Ranking mutations in a minibinder for a peroxiredoxin

The target is a glutathione-dependent peroxiredoxin from Alphaproteobacteria: MTISVGETFPNVTVKTWDDAPVDLSVGDLIAGKTVVIFGVPGAFTPTCSMRHLPGFVDHYEAIRAKGVDIIAVHSVNDPYVLNTWNKDQGHEGIETLADWDATLAKALGVDADMSKTGLGTRAVRYAAIVRDGEVTYFETGGLEVSGAEAILEALDVD

The starting design is an 88-residue minibinder: SPEEAEEVKELIRALRREWRARRRRQIDEMLAQAGRLDAILRRAGASEGERERRLAELRAPFDEEKDALREEWKGPIRALRRLLAEVQ

In silico complex, binder last:
Amino acid sequence: MTISVGETFPNVTVKTWDDAPVDLSVGDLIAGKTVVIFGVPGAFTPTCSMRHLPGFVDHYEAIRAKGVDIIAVHSVNDPYVLNTWNKDQGHEGIETLADWDATLAKALGVDADMSKTGLGTRAVRYAAIVRDGEVTYFETGGLEVSGAEAILEALDVD
Amino acid sequence: SPEEAEEVKELIRALRREWRARRRRQIDEMLAQAGRLDAILRRAGASEGERERRLAELRAPFDEEKDALREEWKGPIRALRRLLAEVQ
Repeated sequence: MTISVGETFPNVTVKTWDDAPVDLSVGDLIAGKTVVIFGVPGAFTPTCSMRHLPGFVDHYEAIRAKGVDIIAVHSVNDPYVLNTWNKDQGHEGIETLADWDATLAKALGVDADMSKTGLGTRAVRYAAIVRDGEVTYFETGGLEVSGAEAILEALDVD
Repeated sequence: SPEEAEEVKELIRALRREWRARRRRQIDEMLAQAGRLDAILRRAGASEGERERRLAELRAPFDEEKDALREEWKGPIRALRRLLAEVQ
């Protein structure tokens, strides 16, 4: 169900921000590039705001230096919320993948029902490395596997 | 040749999968041990500082295993990538 190393990353459309909400083709984003994507249950939630996003901010340059063209954050949020969160607590170089209807989360097999905490359908925490459309790293879980340091370790081995 | 390139790519994928599986097992074991220790320390009334110190001590040998595994796997994968460049 969850996407595996060696599979093709889904080509779906999400929203992002360019002075307003705009469509973003995930296929166009990843074509011919090395992309790191990290997924969070939601903008402004505790672990996401206190640890996950800050980790990628702090290690942004180190990750780019290992040949990563794009670092993107994915959440099941609308583009206003996700953009505001990244602008407030993130990094201008991090792309936002506002997966408002959970299309990308479902295609990856990382969708989860978080309605008991009032979040609805969300993506579980994960990180991925995608090289020219092919998944070379994909892990769901806490920051030991989904954080910026885990990505740096994987880039060393990859 | 395209055929040789695809064979080398599949070897790289297999090594990545194996490294990931071993890394995940190490992490899962560390988290399980850390969770058990933290629960014991909280029940015993340990301070936050003492819990942090004890958990750091528990994590240290896992950090050594992490570094050792990374060093073990970097070489073979790099060698296959050099081979891939030659056969493409």

The site on the target spans strand residues R131, E134 and T136 to T140, helical residues E153, A154, D156 and V157, and loop residues V5, G6, E144, V145 and D158. It mixes acidic side chains with hydrophobic patches, and two binder helices lie against it. All structures and outcomes here come from computed models of the complex, and none is measured. Each mutant is built on the best design so far and compared with it.

The first mutant is R20→F, in helix 1, where the arginine forms a salt bridge with target E139. The predicted interaction is essentially unaffected, so the starting design stays. F20 rests against target Y137 and A154, and this hydrophobic contact may offset the lost charge pair.

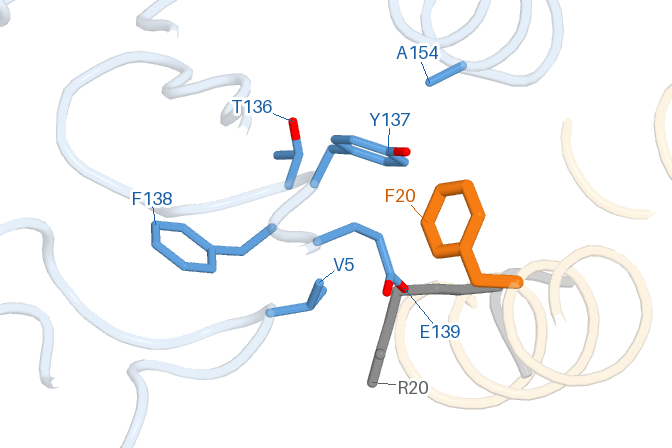
R20→F, with the old side chain in gray, the new one in orange and target residues, including Y137, E139 and A154, in blue. Throughout, dashed lines are the polar contacts of just the one model drawn; the text counts only contacts that most of the models share.

R13→K and R81→H come together. R13, in helix 1, pairs with target E134, while R81, in helix 2, touches target D158 and sits near the like charge of R131. By the model's reckoning, this is a weaker binder, and it is dropped. The mutant cannot be placed reliably on the target, so contacts cannot show which mutation is responsible.

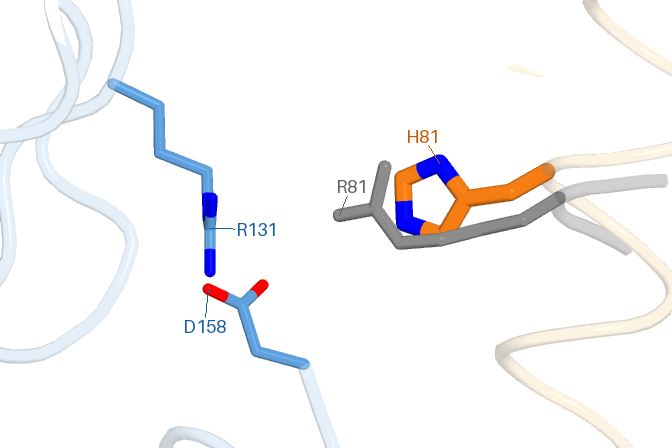
R81→H beside target R131 and D158.

I77→K replaces a helix 2 isoleucine that lies against target V157 and D158. The predicted affinity declines, and I77 stays. No dependable binding geometry emerges, though a charged side chain may be a poor substitute for compact hydrophobic packing here.

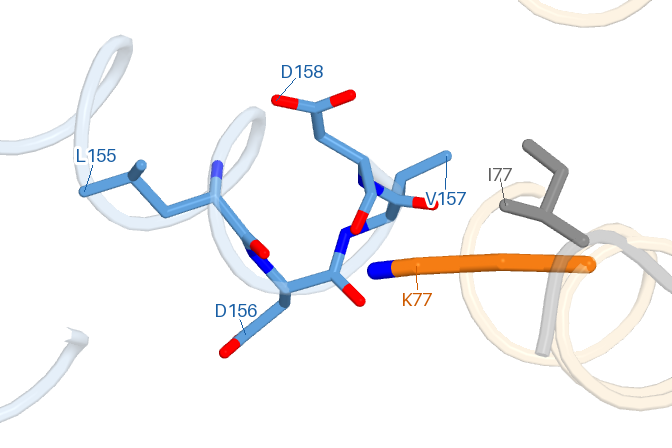
I77→K, laid onto the earlier design's pose, near target V157 and D158.

R81→K changes the arginine beside target D158 and R131 while preserving its charge. It is predicted to yield a far tighter binder and becomes the best design so far. K81 remains near R131 but now forms a salt bridge with D158 and a hydrogen bond to its backbone. Binder R13, R16 and R17 also gain contacts with the target's V5 and G6 loop. Lysine's smaller charged tip probably fits D158 better and may let helix 1 settle closer.

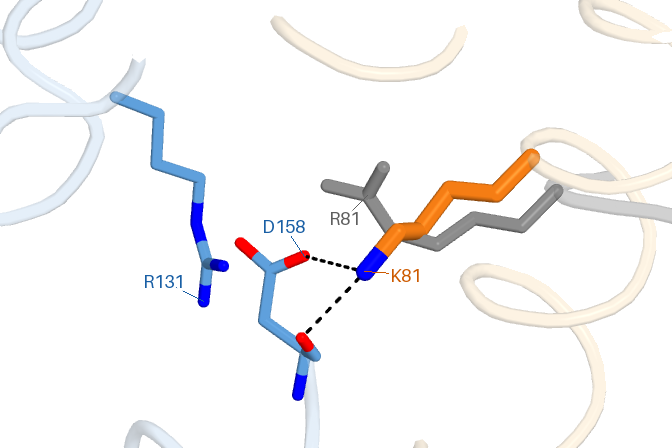
R81→K beside target R131 and D158.

Next come R13→F and I77→L, at residues touching target G6 and E134, and target D158, respectively. The bottom line is little change in computed binding, and neither is kept. F13 spreads over target V5, G6, E134 and T136, L77 still meets D158, and binder R70 and K74 gain salt bridges to target D156. These gains may balance losing the E134 salt bridge and the contact between binder W19 and target Y137.

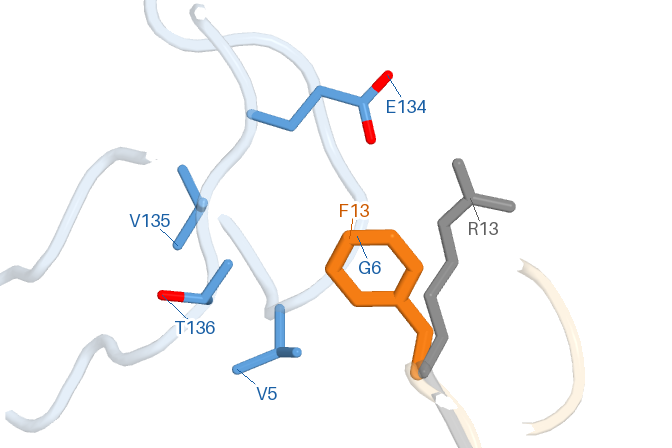
R13→F among target V5, G6, E134 and T136.

R70→I and W73→F both alter helix 2, where R70 leans on target D156 and V157 and W73 only grazes V157. The prediction is a probable improvement, and both are carried forward. I70 keeps the arginine's contacts and adds target E153, while F73 remains marginal. A branched hydrophobic side chain may sit more snugly on the target helix, but neither mutation is tested alone.

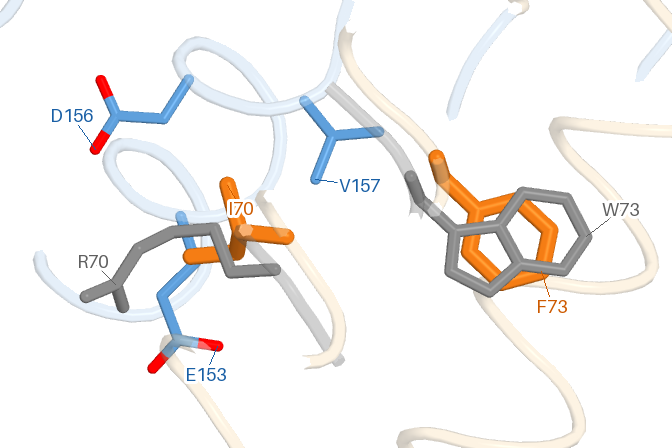
R70→I and W73→F opposite target E153, D156 and V157.

R16→N and R20→L remove two charges from helix 1. R16 forms salt bridges with target E134 and D158 and touches V5 and T136, while R20 pairs with target E139 and touches Y137. The modelled interaction is about the same, and the pair is set aside. N16 hydrogen-bonds to D158, and L20 stays on Y137. These contacts, with a new salt bridge from binder K66 to target E153, may compensate for the losses.

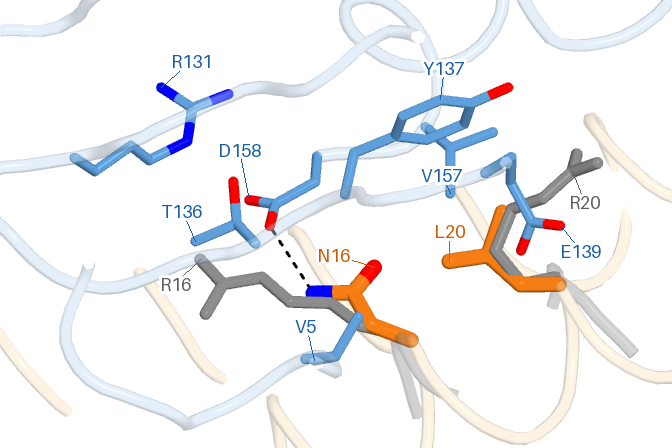
R16→N and R20→L near target Y137, E139 and D158.

R13→K is now combined with R24→Y. R13 contacts target G6 and E134. R24, further along helix 1, pairs with target E139, hydrogen-bonds to the T140 backbone and touches V145. The model rates this a far weaker binder, and it is discarded. Its placement is too uncertain for contacts to explain the drop.

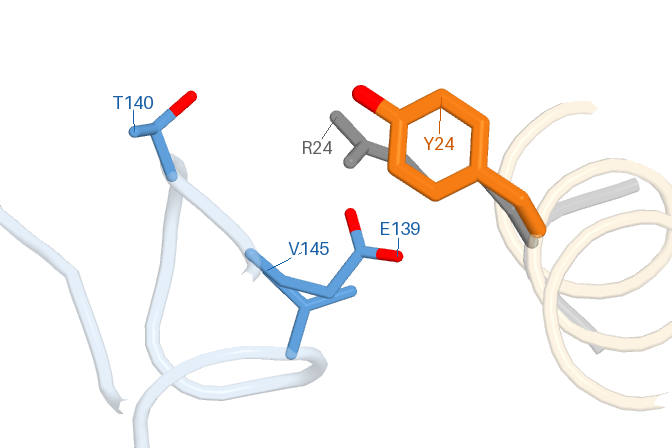
R24→Y near target E139, T140 and V145.

Another mutant pairs R24→Y with R59→Y, at a helix 2 residue that has no consistent target contact. Predicted affinity falls steeply, so both arginines stay. Y24 retains only target V145, Y59 makes no steady contact, and binder R16 and R17 lose contacts with target D158 and V5. The loss of R24's salt bridge and backbone hydrogen bond is the likeliest cause, although it is not isolated.

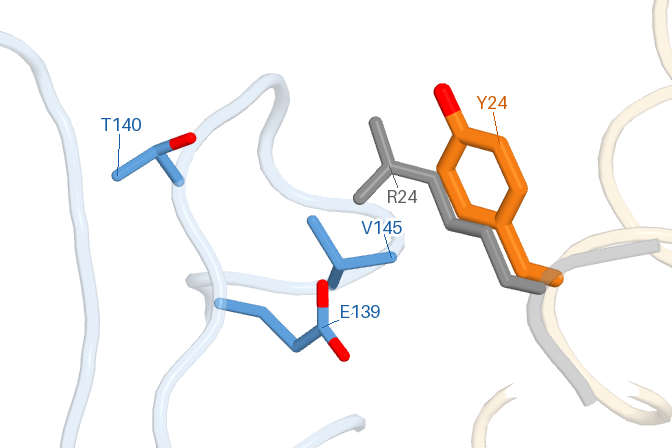
R24→Y with target E139, T140 and V145.

R16→F replaces the arginine that bridges target E134 and D158. It is expected to yield a much looser binder and is not kept. F16 lies against target T136, Y137, A154 and V157, but both salt bridges vanish, as do hydrogen bonds from binder R17 and K81 to the target backbone. Since asparagine is tolerated here alongside L20, a polar link to D158 may matter more than the charge itself.

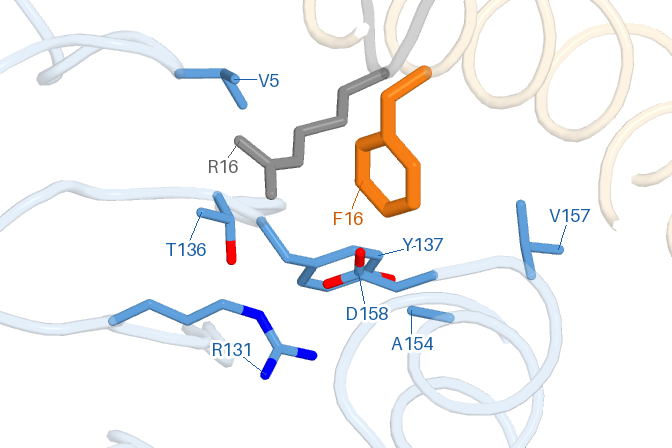
R16→F among target T136, Y137, A154, V157 and D158.

R20→Y changes the arginine that meets target Y137 and E139. The result is much poorer predicted binding, and the mutant is dropped. Y20 touches target V5, Y137, F138 and E139 and hydrogen-bonds to the F138 backbone, while binder R17 no longer rests against V5. Phenylalanine is tolerated in the starting design, so perhaps the added hydroxyl forces a ring position that crowds this region.

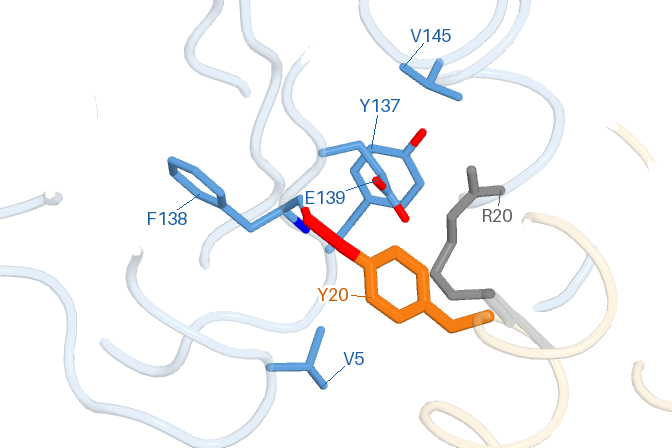
R20→Y near target V5, Y137, F138 and E139.

R20→Q puts a neutral amide in place of the same arginine and its salt bridge. The model points to a probable improvement, making this the best design so far. Q20 keeps target Y137 and hydrogen-bonds to the F138 backbone, with no losses elsewhere. Tyrosine makes that bond too, so the advantage seems to lie in making it with a slim, flexible side chain that leaves its neighbours undisturbed.

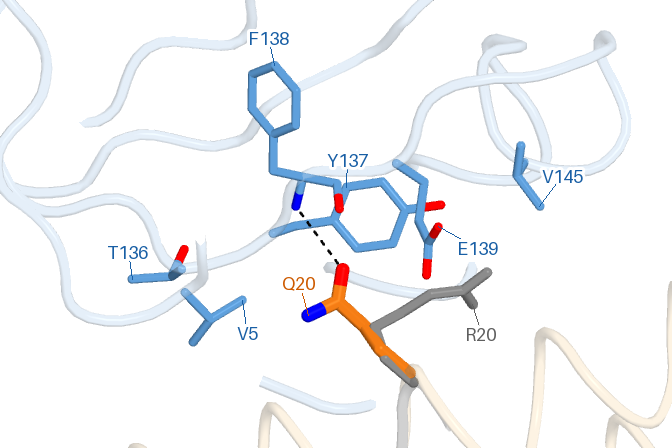
R20→Q near target Y137, F138 and E139.

K66→A trims a helix 2 lysine that rests on target E153. The predicted interaction is essentially unchanged, and K66 stays. A66 scarcely reaches E153, which suggests that this contact contributes little.

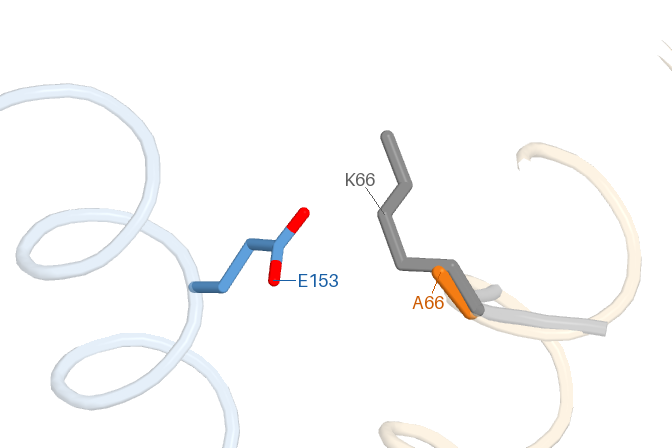
K66→A beside target E153.

E4→A and A34→E alter two helix 1 residues with no lasting target contact. By the model's reckoning, the mutant binds about as well as the best design so far, and it is not adopted. Neither new residue engages the target and net charge is conserved, which probably explains the tie.

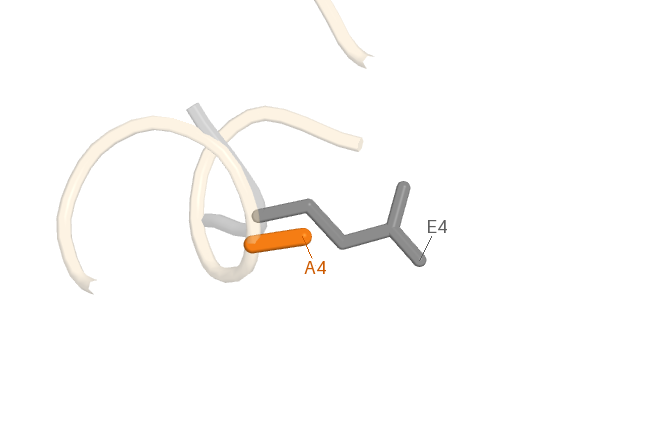
E4→A, with no target residue close enough to be drawn.

I77→L now appears alone, at the isoleucine touching target D158. Computed affinity holds steady, and I77 remains. L77 reaches both V157 and D158 on the target, so either aliphatic shape appears to serve.

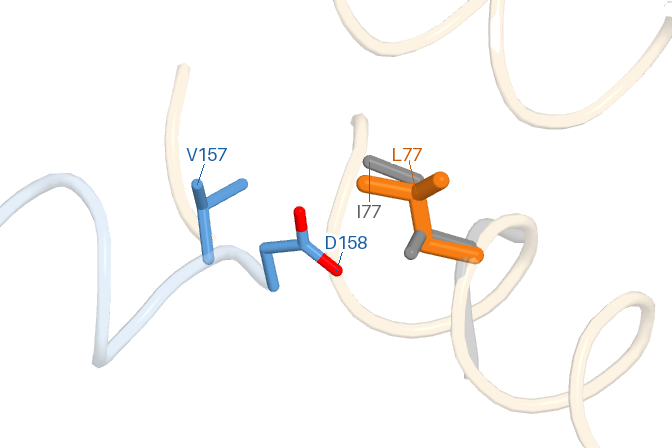
I77→L beside target V157 and D158.

Q20→Y and L31→E replace the glutamine on target Y137 and F138 and a helix 1 leucine on target E144. Together they give a far looser binder in the model and are rejected. Y20 touches target V5 and E139 without the backbone hydrogen bond, and E31 has no steady contact. Tyrosine already fares badly here, and repulsion between E31 and target E144 may add to the cost.

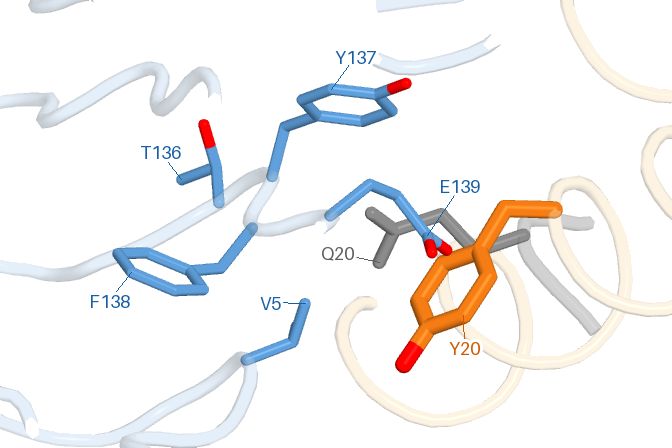
Q20→Y near target V5, Y137, F138 and E139.

K74→W places a large ring where a helix 2 lysine only brushes target D156 and V157. The upshot is far poorer predicted binding, so K74 stays. The model finds no convincing arrangement of the complex, leaving a lack of room for tryptophan as only a guess.

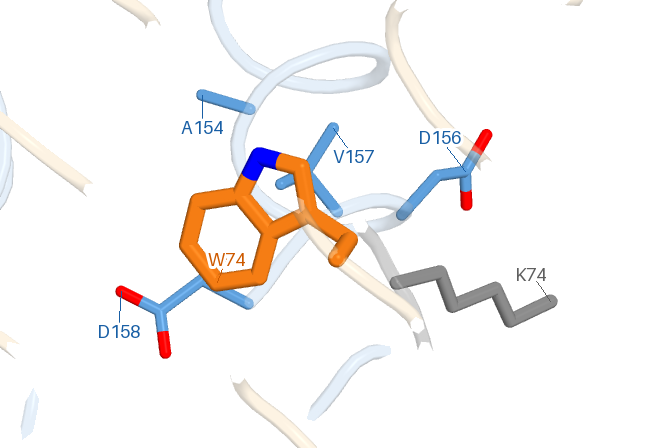
K74→W, laid onto the earlier design's pose, near target D156 and V157.

Q20→Y is also paired with I27→L. Q20 contacts target Y137 and F138, and I27, in helix 1, touches target E144. The prediction is a probable severe impairment, and neither is kept. Y20 hydrogen-bonds to target E139 and the F138 backbone, and L27 shifts to target V145. However, binder R17 loses its hold on target V5, and binder R16 stops resting against target D158. Tyrosine is the likelier cause, since every mutant carrying Y20 ranks far lower.

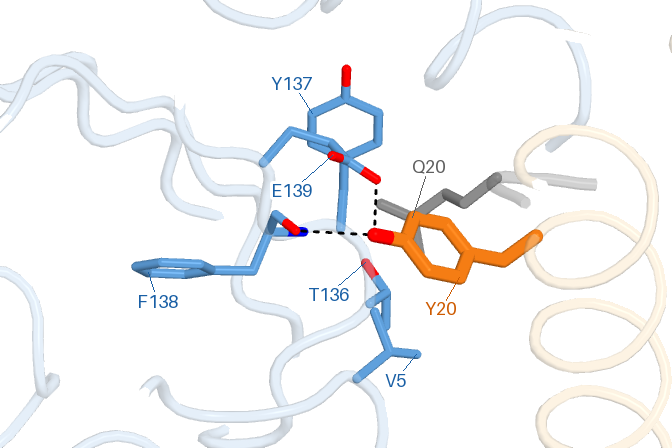
Q20→Y with target V5, Y137, F138 and E139.

The best design overall carries R20→Q, R70→I, W73→F and R81→K. It has a confidently modelled interface and is predicted to bind far better than the start: SPEEAEEVKELIRALRREWQARRRRQIDEMLAQAGRLDAILRRAGASEGERERRLAELRAPFDEEKDALIEEFKGPIRALKRLLAEVQ

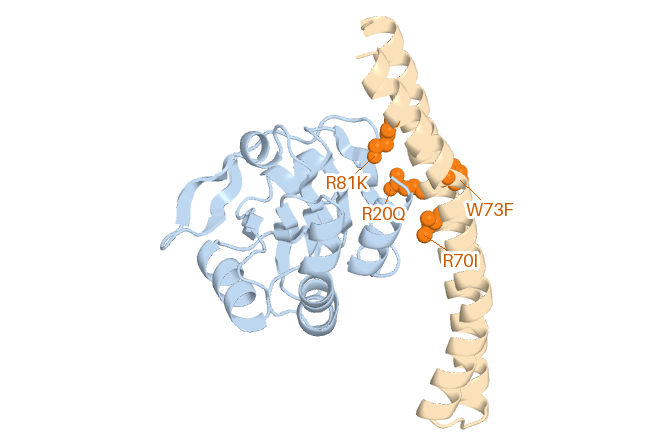
The final complex, with the target in pale blue, the binder in pale orange and the side chains that differ from the start as orange spheres.

Against this target, the predictions favor a binder that meets the acidic residues with well-placed positive charges. Binder R13 pairs with target E134, R16 with E134 and D158, R23 with E153, R24 with E139, and K81 with D158. Shape matters as well as charge, since lysine ranks far above arginine at binder position 81. At position 20, the preferred residue is a neutral glutamine that reaches the backbone of target F138.

Hydrophobic side chains complete the modelled interface. Binder W19 covers target Y137, A154 and V157, binder I27 and L31 lie against target E144, and I70, favored together with F73, sits on the target helix. Binder position 77 accepts isoleucine or leucine, while positions 4, 34 and 66 seem indifferent to the changes tried.

The predictions disfavor phenylalanine at binder position 16, tyrosine at 20, tryptophan at 74 and lysine at 77, along with the double mutants carrying Y24, K13, H81 or E31. Extra aromatic contact is generally a poor trade here when it disturbs the binder's links to target V5 and D158.